Designing an antibody against the spore protein YabP

The target is YabP, a spore protein from Bacillota. The site is a patch of beta strands and adjoining loops, where acidic side chains lie beside hydrophobic ones.

Target sequence: MIDHRETQGNLRIRSHSIHIDNRELMSVSGVKDVESFNEQEVLLITEAGELHVEGTGLHITKLSLDDGQVVIEGEILSLDYEDAPESRGSLFSRLFK

The binder is an antibody Fv with a heavy chain (HC) and a light chain (LC).

Starting design: VH: QVQLVQSGAEVKKPGSSVKVSCKASGGTSSNYAVSWVRQAPGQGLEWMGWIIPGIDFVNYAQKFQGRVIITADESSNTAYMELNSLKSEDTAVYYCAKSSGLLFFHPSSPGDDDDIIWGQGTMVTVSS VL: DIVLTQTPLSLPVSLGDQASISCRSSQSLEGSRGNSYLHWYLQKPGQSPKLLIYKASNRASGVPDRFSGSGSGTDFTLKISRVEAEDLGVYFCSQDRIIQPGTFGAGTKLELK

Predicted starting complex, target first:
């Protein structure tokens, strides 16, 4: 675990990770936004790009955007990443409005 | 199928609080969101905040942070919006709205669009 | 916050006219997978708002095909091909995100000349 507070006065870099237990419980860190969610599909904006989760019976059991944490339960079928489109604006634009 | 029924109109004095209820007539067993939106007379719509019952997730518009409390009671399928320190500017119709199986005010796919339900509105009048 | 600017604010029509309403966003509303998170509502007098169009171009259930939505990025349009009396009221565009509550445009009042 690396402490990224060494850059004083700047935004802290948060790590992104995924932990999956038995394809039934998925913990995601470094989450910046939840773009879309239903029982078949969850679309997360993360520090490492756009994460698409497919499954059945998906539901969120924890959502803390201050901490960047999301926990999903259900049957997890697939995960894939996509880089965020540049036209959506940057993190700094959203932080400064 | 699902209907949202809100509590009745209220007349309040400045400095007091109001708590508006929003009861769903059908049960929900998955994630859903309940939003609160207000509309002052002759004005547009203003989003106040929303809750995901079951995980106790609440998000407030910055304008209302510190004055609004949004809660839910899953056992009664009822959401609540409490607005404190009322001012005359808080005179408005307050709406609740719900999406079943969605986190937002839109269907994620065709066939889910029937899940976006609005309550009838609750008039809150703040006068001395 | 994302600002939605609607034009016109008032749109007088005769029944049977075409009507066109614009919504411009201060930031792109494009998400992943080709989605645009811009929606249209109609509020008739004395009623709560009702969803017409979601994700720019999809008609909500029960909405007649004379209503169509188009656009992407920051510029969106709602069109009514033949205005009927039941279409009169105030049209709002909206956008939504989980990080913060969504926002609404100021509204466009569709009214008889």
């Amino acid at each position: 675990m690396i402490d990224h507070r060494e850059t004083q006065g700047n935004l802290r870099i948060r790590s992104h990770s995924i932990h999956i237990d038995n394809r039934e419980l998925m913990s995601v860190s470094g989450v910046k936004d939840v773009e879309s969610f239903n029982e078949q599909e969850v679309l997360l904006i993360t520090e490492a790009g756009e994460l698409h989760v497919e499954g059945t019976g998906l539901h969120i059991t924890k959502l803390s955007l201050d901490d960047g944490q999301v926990v999903i339960e259900g049957e997890i079928l697939s995960l894939d990443y996509e880089d965020a489109p540049e036209s959506r604006g940057s993190l700094f634009s959203r932080l400064f409005k | 199928q699902v209907q949202l029924v809100q509590s009745g109109a209220e007349v309040k004095k400045p400095g007091s609080s109001v708590k508006v209820s929003c009861k769903a007539s059908g049960g929900t067993s998955s994630n859903y969101a309940v939003s609160w939106v207000r509309q002052a007379p002759g004005q547009g719509l203003e989003w106040m905040g929303w809750i995901i019952p079951g995980i106790d997730f609440v998000n407030y518009a910055q304008k209302f942070q510190g004055r609004v409390i949004i809660t839910a009671d899953e056992s009664s399928n009822t959401a609540y919006m409490e607005l404190n320190s009322l001012k005359s500017e808080d005179t408005a119709v307050y709406y609740c709205a719900k999406s079943s199986g969605l986190l937002f005010f839109h269907p994620s796919s065709p066939g889910d669009d029937d899940d976006i339900i609005w309550g009838q509105g609750t008039m809150v009048t703040v006068s001395s | 916050d994302i600002v939605l600017t609607q034009t016109p604010l008032s749109l007088p029509v005769s029944l049977g006219d075409q009507a066109s309403i614009s919504c411009r966003s201060s930031q792109s509303l494009e998400g992943s997978r080709g989605n645009s998170y811009l929606h249209w509502y109609l509020q008739k007098p004395g009623q709560s708002p009702k969803l017409l169009i979601y994700k720019a171009s999809n008609r909500a259930s029960g909405v007649p095909d004379r209503f169509s939505g188009s656009g992407s990025g920051t510029d969106f349009t709602l069109k009514i091909s033949r205005v009927e009396a039941e279409d009169l009221g105030v049209y709002f565009c909206s956008q939504d995100r989980i990080i913060q509550p969504g926002t609404f445009g100021a509204g466009t009042k569709l009214e008889l000349k």

Numbering is sequential along each chain. Binder residues carry HC or LC, and all others belong to the target. Every structure and binding outcome here is a computed prediction, untested by experiment. Each mutant is made from the best design so far, called the reference, and is compared with it.

HC S30, in CDR-H1, only grazes target E39 in the starting design. Is the binder predicted to be worse after HC S30I? No, it binds about the same in the model. The isoleucine rests against target H59, but this exchange of contacts brings no clear benefit, and serine stays.

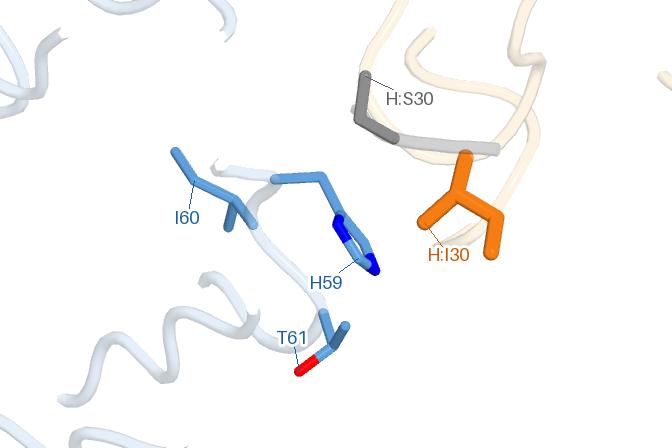
HC S30I near target H59, I60 and T61, with the old binder laid onto the new pose, the old side chain gray, the new one orange and the target's residues blue. Each close-up shows one of several predicted models, with close polar atoms joined by dashes; the text counts only contacts that most of the models share.

In CDR-L1, LC G31 brushes target E35 and R88, while LC R33 lies against H52 and forms salt bridges with D80 and E82. Suppose LC G31Q and LC R33W are introduced together. What happens to binding? It is predicted to weaken. The glutamine meets E35 and the tryptophan covers E50, H52 and E82, but the salt bridges are gone. Losing a positive charge among these acids is a plausible cause, though the two mutations cannot be separated.

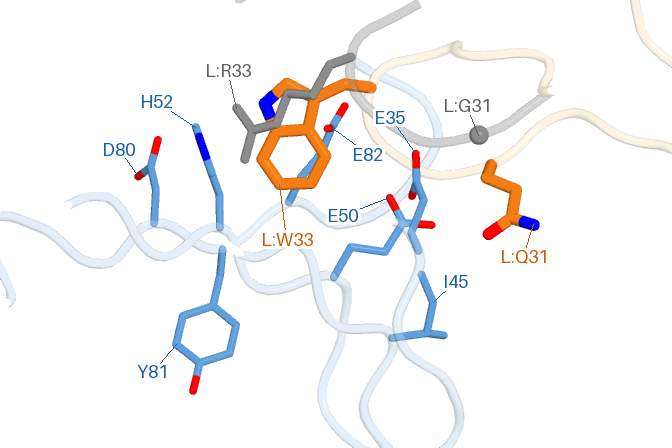
LC G31Q and LC R33W with target residues including E35, E50, H52, D80 and E82.

HC L102, in CDR-H3, makes only faint contact with target F37 and N38. Would HC L102G outcompete the reference? Yes, the prediction is that it would, and it becomes the reference. The glycine itself adds little contact, but the pose shifts: HC L103 forms a backbone-to-backbone hydrogen bond with F37, and HC F104 settles against V34 and S36. LC R33 gives up its salt bridge to E82. Glycine's small size and flexibility probably let its neighbors lie along the target strand.

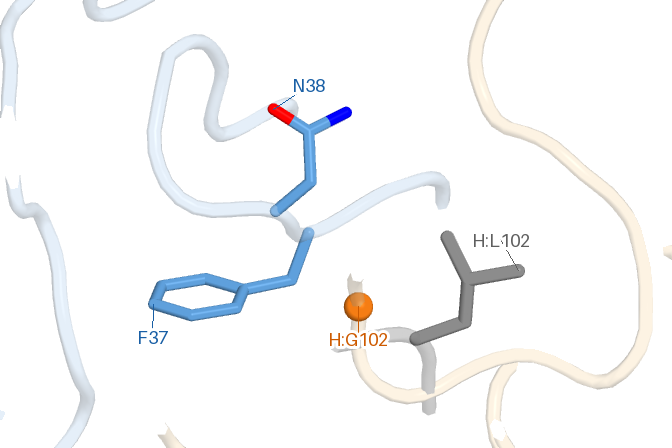
HC L102G with target F37 and N38.

HC L103 now holds target F37 through both its backbone and its side chain. Does HC L103V make a worse binder? Yes, predicted binding is weaker. The valine has no lasting contact, and HC F104 leaves V34, E35 and S36, although HC I52 picks up F37. A shorter side chain that branches close to the backbone seems unable to keep the loop seated.

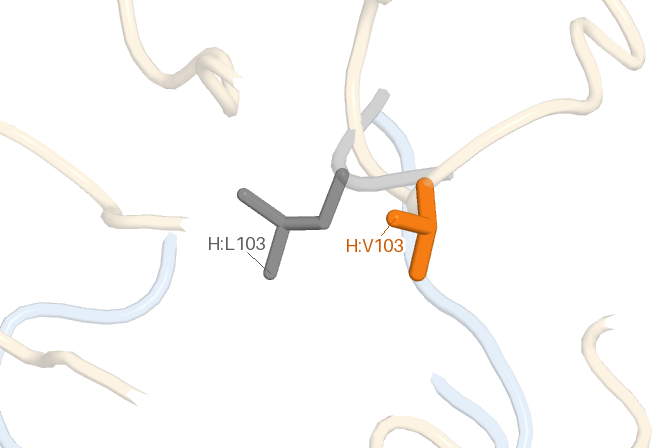
HC L103V, with the old binder laid onto the new pose and no target residue near enough to draw.

HC N31, in CDR-H1, sits against target H59 and I60 and hydrogen-bonds to the I60 backbone. What is expected if HC N31Q is introduced? Binding likely improves, and the mutation is carried forward. Glutamine keeps the same contacts, and HC L103 now reaches I60 too. The extra methylene may preserve the amide's hydrogen bond while letting the neighboring loop fit more closely.

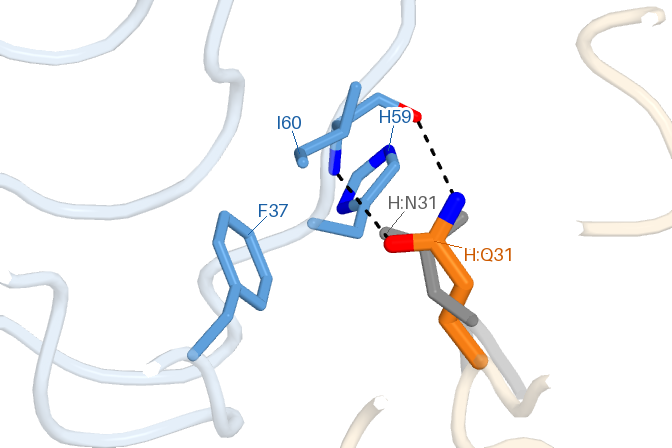
HC N31Q with target F37, H59 and I60.

HC F57, in CDR-H2, leans on target L63 and L65, and HC L103 touches F37 and I60. Would a mutant with HC F57Y and HC L103M beat the reference? No, it is predicted to lose by a wide margin. The tyrosine keeps only L63. The methionine touches S36 and F37 but lacks the backbone hydrogen bond and the I60 contact, and HC F104 comes off the strand. The loop's slippage recalls the valine mutant, but either mutation could contribute.

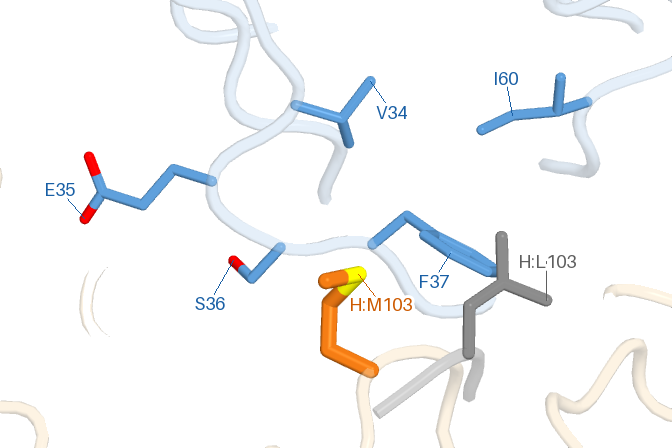
HC L103M with target V34, E35, S36, F37 and I60.

In the current reference, HC S30 hydrogen-bonds to target E39. Is HC S30I a worse binder in this setting? Yes, the model makes it far worse. Isoleucine finds no stable partner, and HC Q31 loses its hold on H59 and I60, even as HC Y32 takes over bonding to E39. A mutation that was neutral earlier now appears to dislodge CDR-H1, so an outcome need not carry over once the surroundings change.

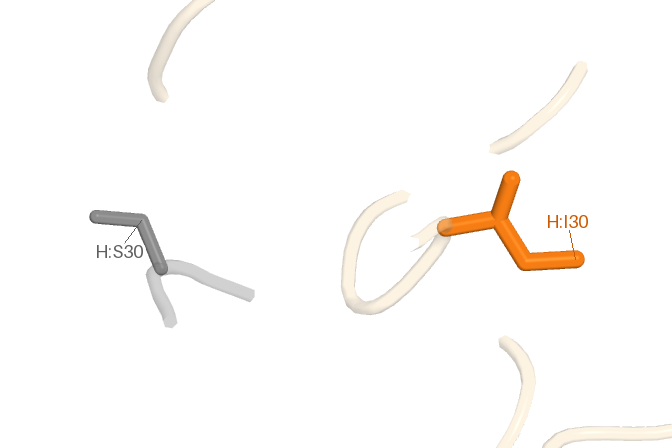
HC S30I, with the old binder laid onto the new pose and no target residue within drawing range.

HC P107, in CDR-H3, has no consistent contact with the target. Suppose it is replaced, as HC P107S. How does binding respond? It probably weakens, according to the model. The serine just brushes target N38, while HC L103 loses its backbone bond to F37 and HC F104 loses E35. Proline restricts the backbone, and may hold the loop in the shape those contacts need.

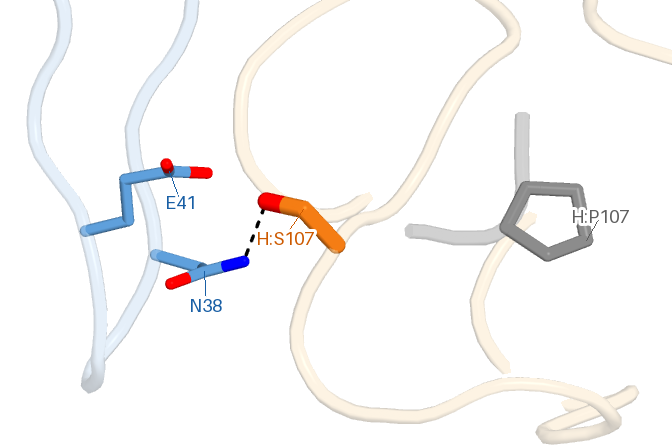
HC P107S with target N38 and E41, the old binder laid onto the new pose.

HC F57 touches target L63 and L65, and HC G101, in CDR-H3, grazes N38. Would HC F57L with HC G101S outcompete the reference? No, the pair is expected to lose. The leucine reaches only L63, and the serine makes no steady contact. Reduced hydrophobic coverage or a less flexible CDR-H3 could be responsible, and this mutant cannot tell us which.

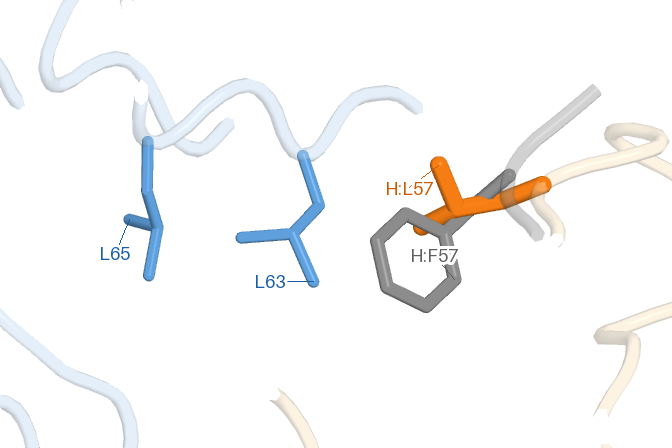
HC F57L with target L63 and L65.

HC H106 is another CDR-H3 residue without a regular partner on the target. Is binding worse after HC H106S? Yes, it is predicted to be much worse. The serine skims target S36 and N38, but HC L103 loses F37 and I60, backbone bond included. New contacts from HC Q31 and HC I52 to F37, and from LC S32 to H52, do not compensate. Histidine may support the loop's shape from within.

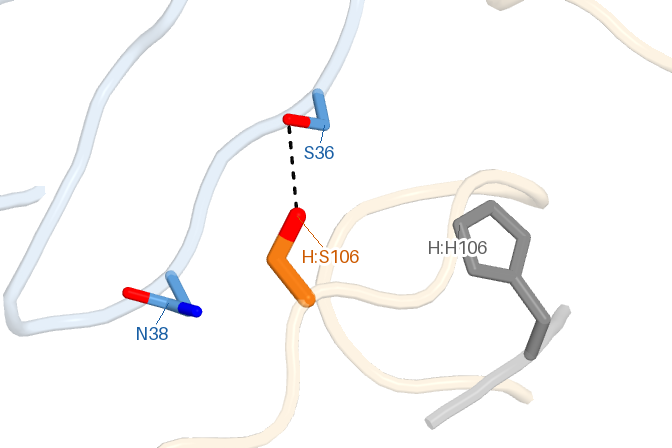
HC H106S with target S36 and N38, the old binder laid onto the new pose.

LC S32, in CDR-L1, hydrogen-bonds to target E35 through both backbone and side chain. What would LC S32W do? It would likely weaken binding in the model. Tryptophan keeps the backbone bond, spreads over L43, H52 and E82, and hydrogen-bonds to E82, while LC R97 gains a salt bridge to E35. These gains do not explain the result. Perhaps the lost serine bond matters more, or the large ring suits this acidic patch poorly.

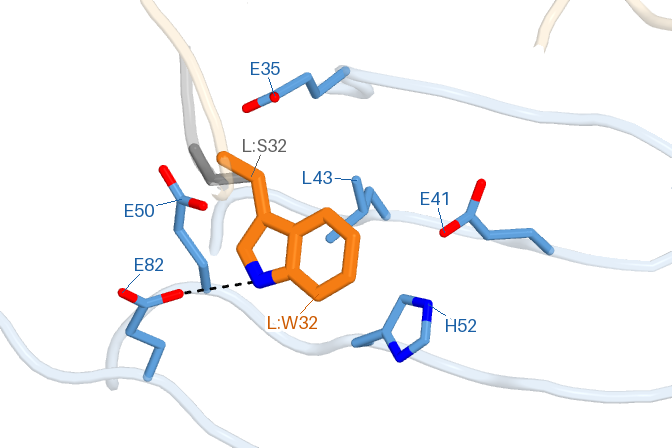
LC S32W with target E35, E41, L43, E50, H52 and E82.

HC S30 still has its hydrogen bond to target E39. Would HC S30R outcompete the reference? Plausibly not, as the two look evenly matched in the prediction, and serine is kept. Arginine lies against E39 without forming a salt bridge. Set beside the isoleucine result on this reference, this suggests that a polar residue staying near E39 matters more than the particular hydrogen bond.

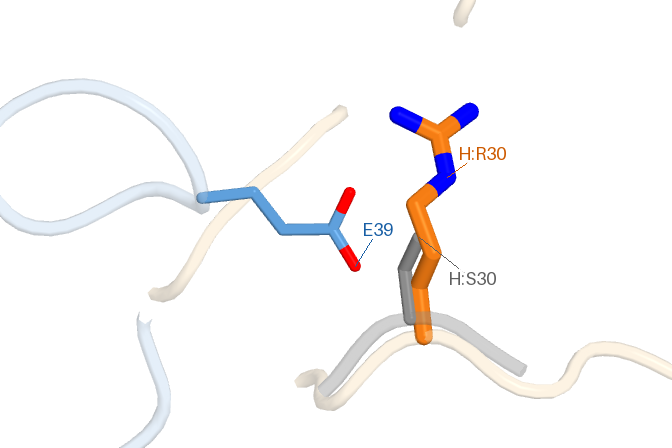
HC S30R with target E39.

HC L103 engages target F37 and I60, while LC Y37, in CDR-L1, rests on E35 and hydrogen-bonds to it. Is the binder worse with HC L103Y and LC Y37R? Yes, predicted binding falls sharply. The pose shifts, the new tyrosine holds no contact, and HC F104 leaves V34. The arginine touches E35 with neither a hydrogen bond nor a salt bridge. Both positions lose an interaction, so neither can take the blame alone.

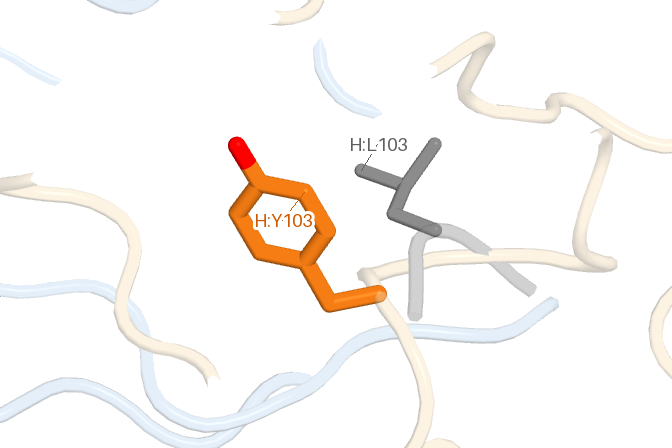
HC L103Y, with the old binder laid onto the new pose and no target residue near enough to draw.

Suppose HC L103G removes the side chain that touches target F37 and I60, beside the backbone bond to F37. What happens? Binding is expected to weaken. Glycine keeps none of these contacts, and HC Q31 and HC I52 meet F37 instead. Although glycine has the backbone atoms for the hydrogen bond, leucine's fit is apparently what holds them in place.

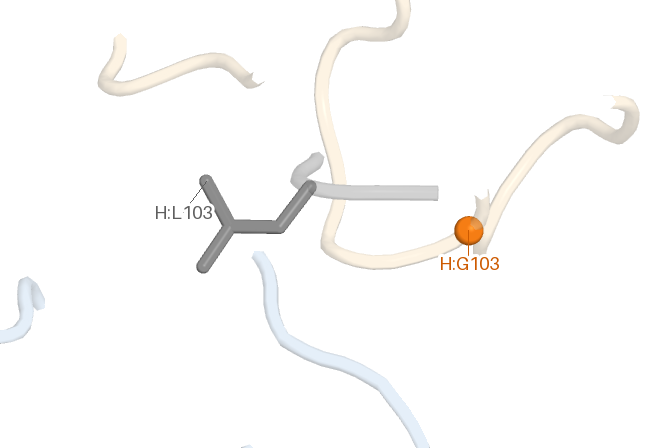
HC L103G, with the old binder laid onto the new pose and no target residue within drawing range.

In CDR-L3, LC I98 only brushes target D33 and V34, while LC I99 lies against D33 and hydrogen-bonds to it through the backbone. Would LC I98R with LC I99V outcompete the reference? Yes, it is predicted to, and both mutations are carried forward. The arginine runs along D33 and I45 and forms a salt bridge with E35. The valine keeps the backbone bond and nestles against V34 and L65. Charge pairing and hydrophobic fit may each help, but their shares are unknown.

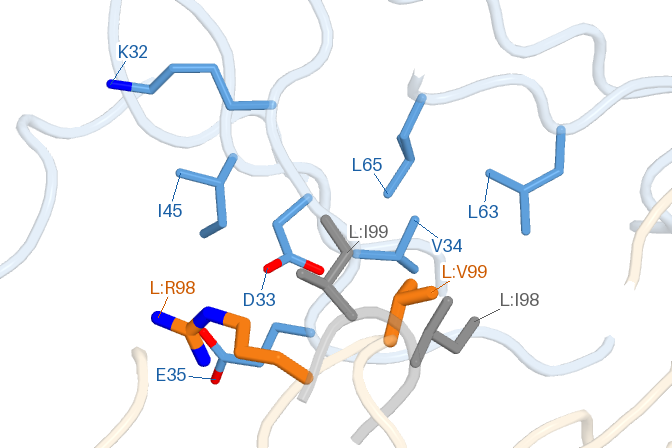
LC I98R and LC I99V with target residues including D33, V34, E35, I45 and L65.

HC L103 retains its hold on target F37 and I60, and LC A60, in CDR-L2, has no steady contact. Is the new reference made worse by HC L103G with LC A60V? Yes, the computed binding is weaker. The valine stays off the target, and the glycine merely grazes F37, although HC Q31, HC I52 and HC F104 now touch that ring. Since HC L103G alone was unfavorable earlier, it is the likelier cause.

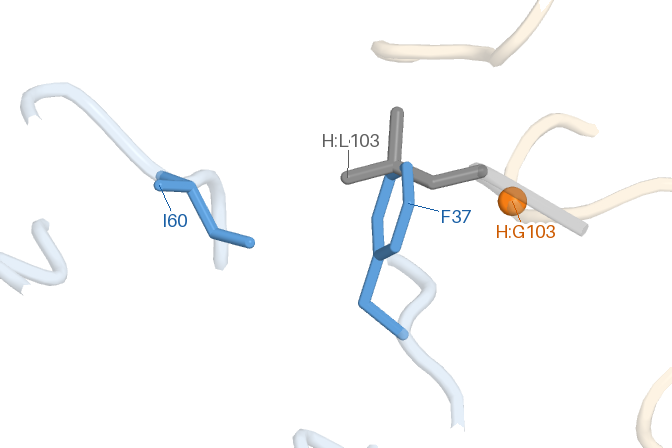
HC L103G with target F37 and I60.

LC S28, in CDR-L1, has no lasting contact with the target. What if LC S28R is introduced? The model suggests little change at all, and the reference stands. Arginine finds no partner either. Added positive charge seems to offer little unless it reaches one of the target's acids.

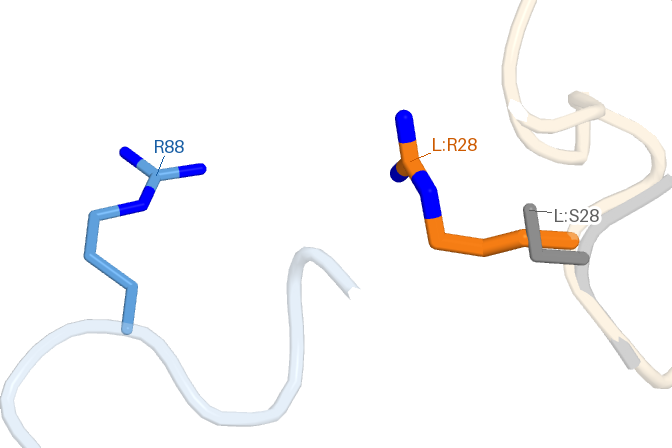
LC S28R with target R88.

LC R33 lies against target H52, hydrogen-bonds to it and forms a salt bridge with D80. Would LC R33N outcompete the reference? No, it is predicted to lose heavily. Asparagine only skims E35 and E82, and a new contact between LC S32 and E50 does not make up the difference. This position appears to need arginine's reach and charge, which also fits the earlier tryptophan mutant.

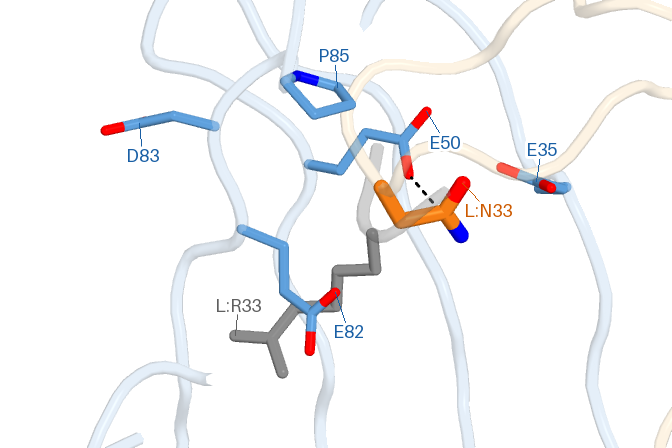
LC R33N with target E35, E50, E82, D83 and P85, the old binder laid onto the new pose.

The best design overall carries HC N31Q, HC L102G, LC I98R and LC I99V. It is predicted to bind far better than the starting design, with a confidently modelled interface.

Final design: VH: QVQLVQSGAEVKKPGSSVKVSCKASGGTSSQYAVSWVRQAPGQGLEWMGWIIPGIDFVNYAQKFQGRVIITADESSNTAYMELNSLKSEDTAVYYCAKSSGGLFFHPSSPGDDDDIIWGQGTMVTVSS VL: DIVLTQTPLSLPVSLGDQASISCRSSQSLEGSRGNSYLHWYLQKPGQSPKLLIYKASNRASGVPDRFSGSGSGTDFTLKISRVEAEDLGVYFCSQDRRVQPGTFGAGTKLELK

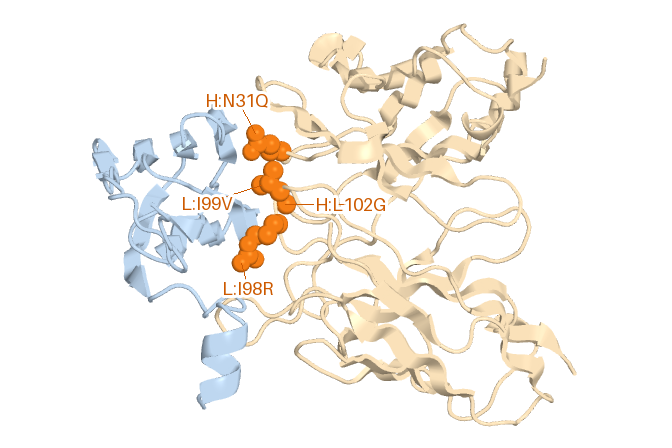
The whole final complex, with the target pale blue, the binder pale orange and the side chains that differ from the start as orange spheres.

The predictions favor a binder whose CDR-H3 lies along the target strand from V34 to N38. Leucine at HC 103 pairs with the F37 backbone and touches F37 and I60, HC F104 covers V34 to S36, and HC S108 hydrogen-bonds to N38. Glycine at HC 102, histidine at HC 106 and proline at HC 107 seem to support that arrangement. Nearby, the models favor glutamine at HC 31 for the I60 backbone, a polar residue at HC 30 for E39, and hydrophobic HC I52, HC I55 and HC F57 over I60, T61 and L63.

On the acidic side, they favor well-placed charges and hydrogen bonds: LC R33 for H52 and D80, LC Y37 for E35, and a small polar LC S32 for E35 and E50. LC R98 and LC V99, favored as a pair, add a salt bridge to E35 and hydrophobic contact with V34 and L65. The predictions argue against replacing HC L103, removing the charge at LC 33, or putting tryptophan at LC 32 or isoleucine at HC 30. They also warn against treating a CDR-H3 residue as expendable just because it does not touch the target.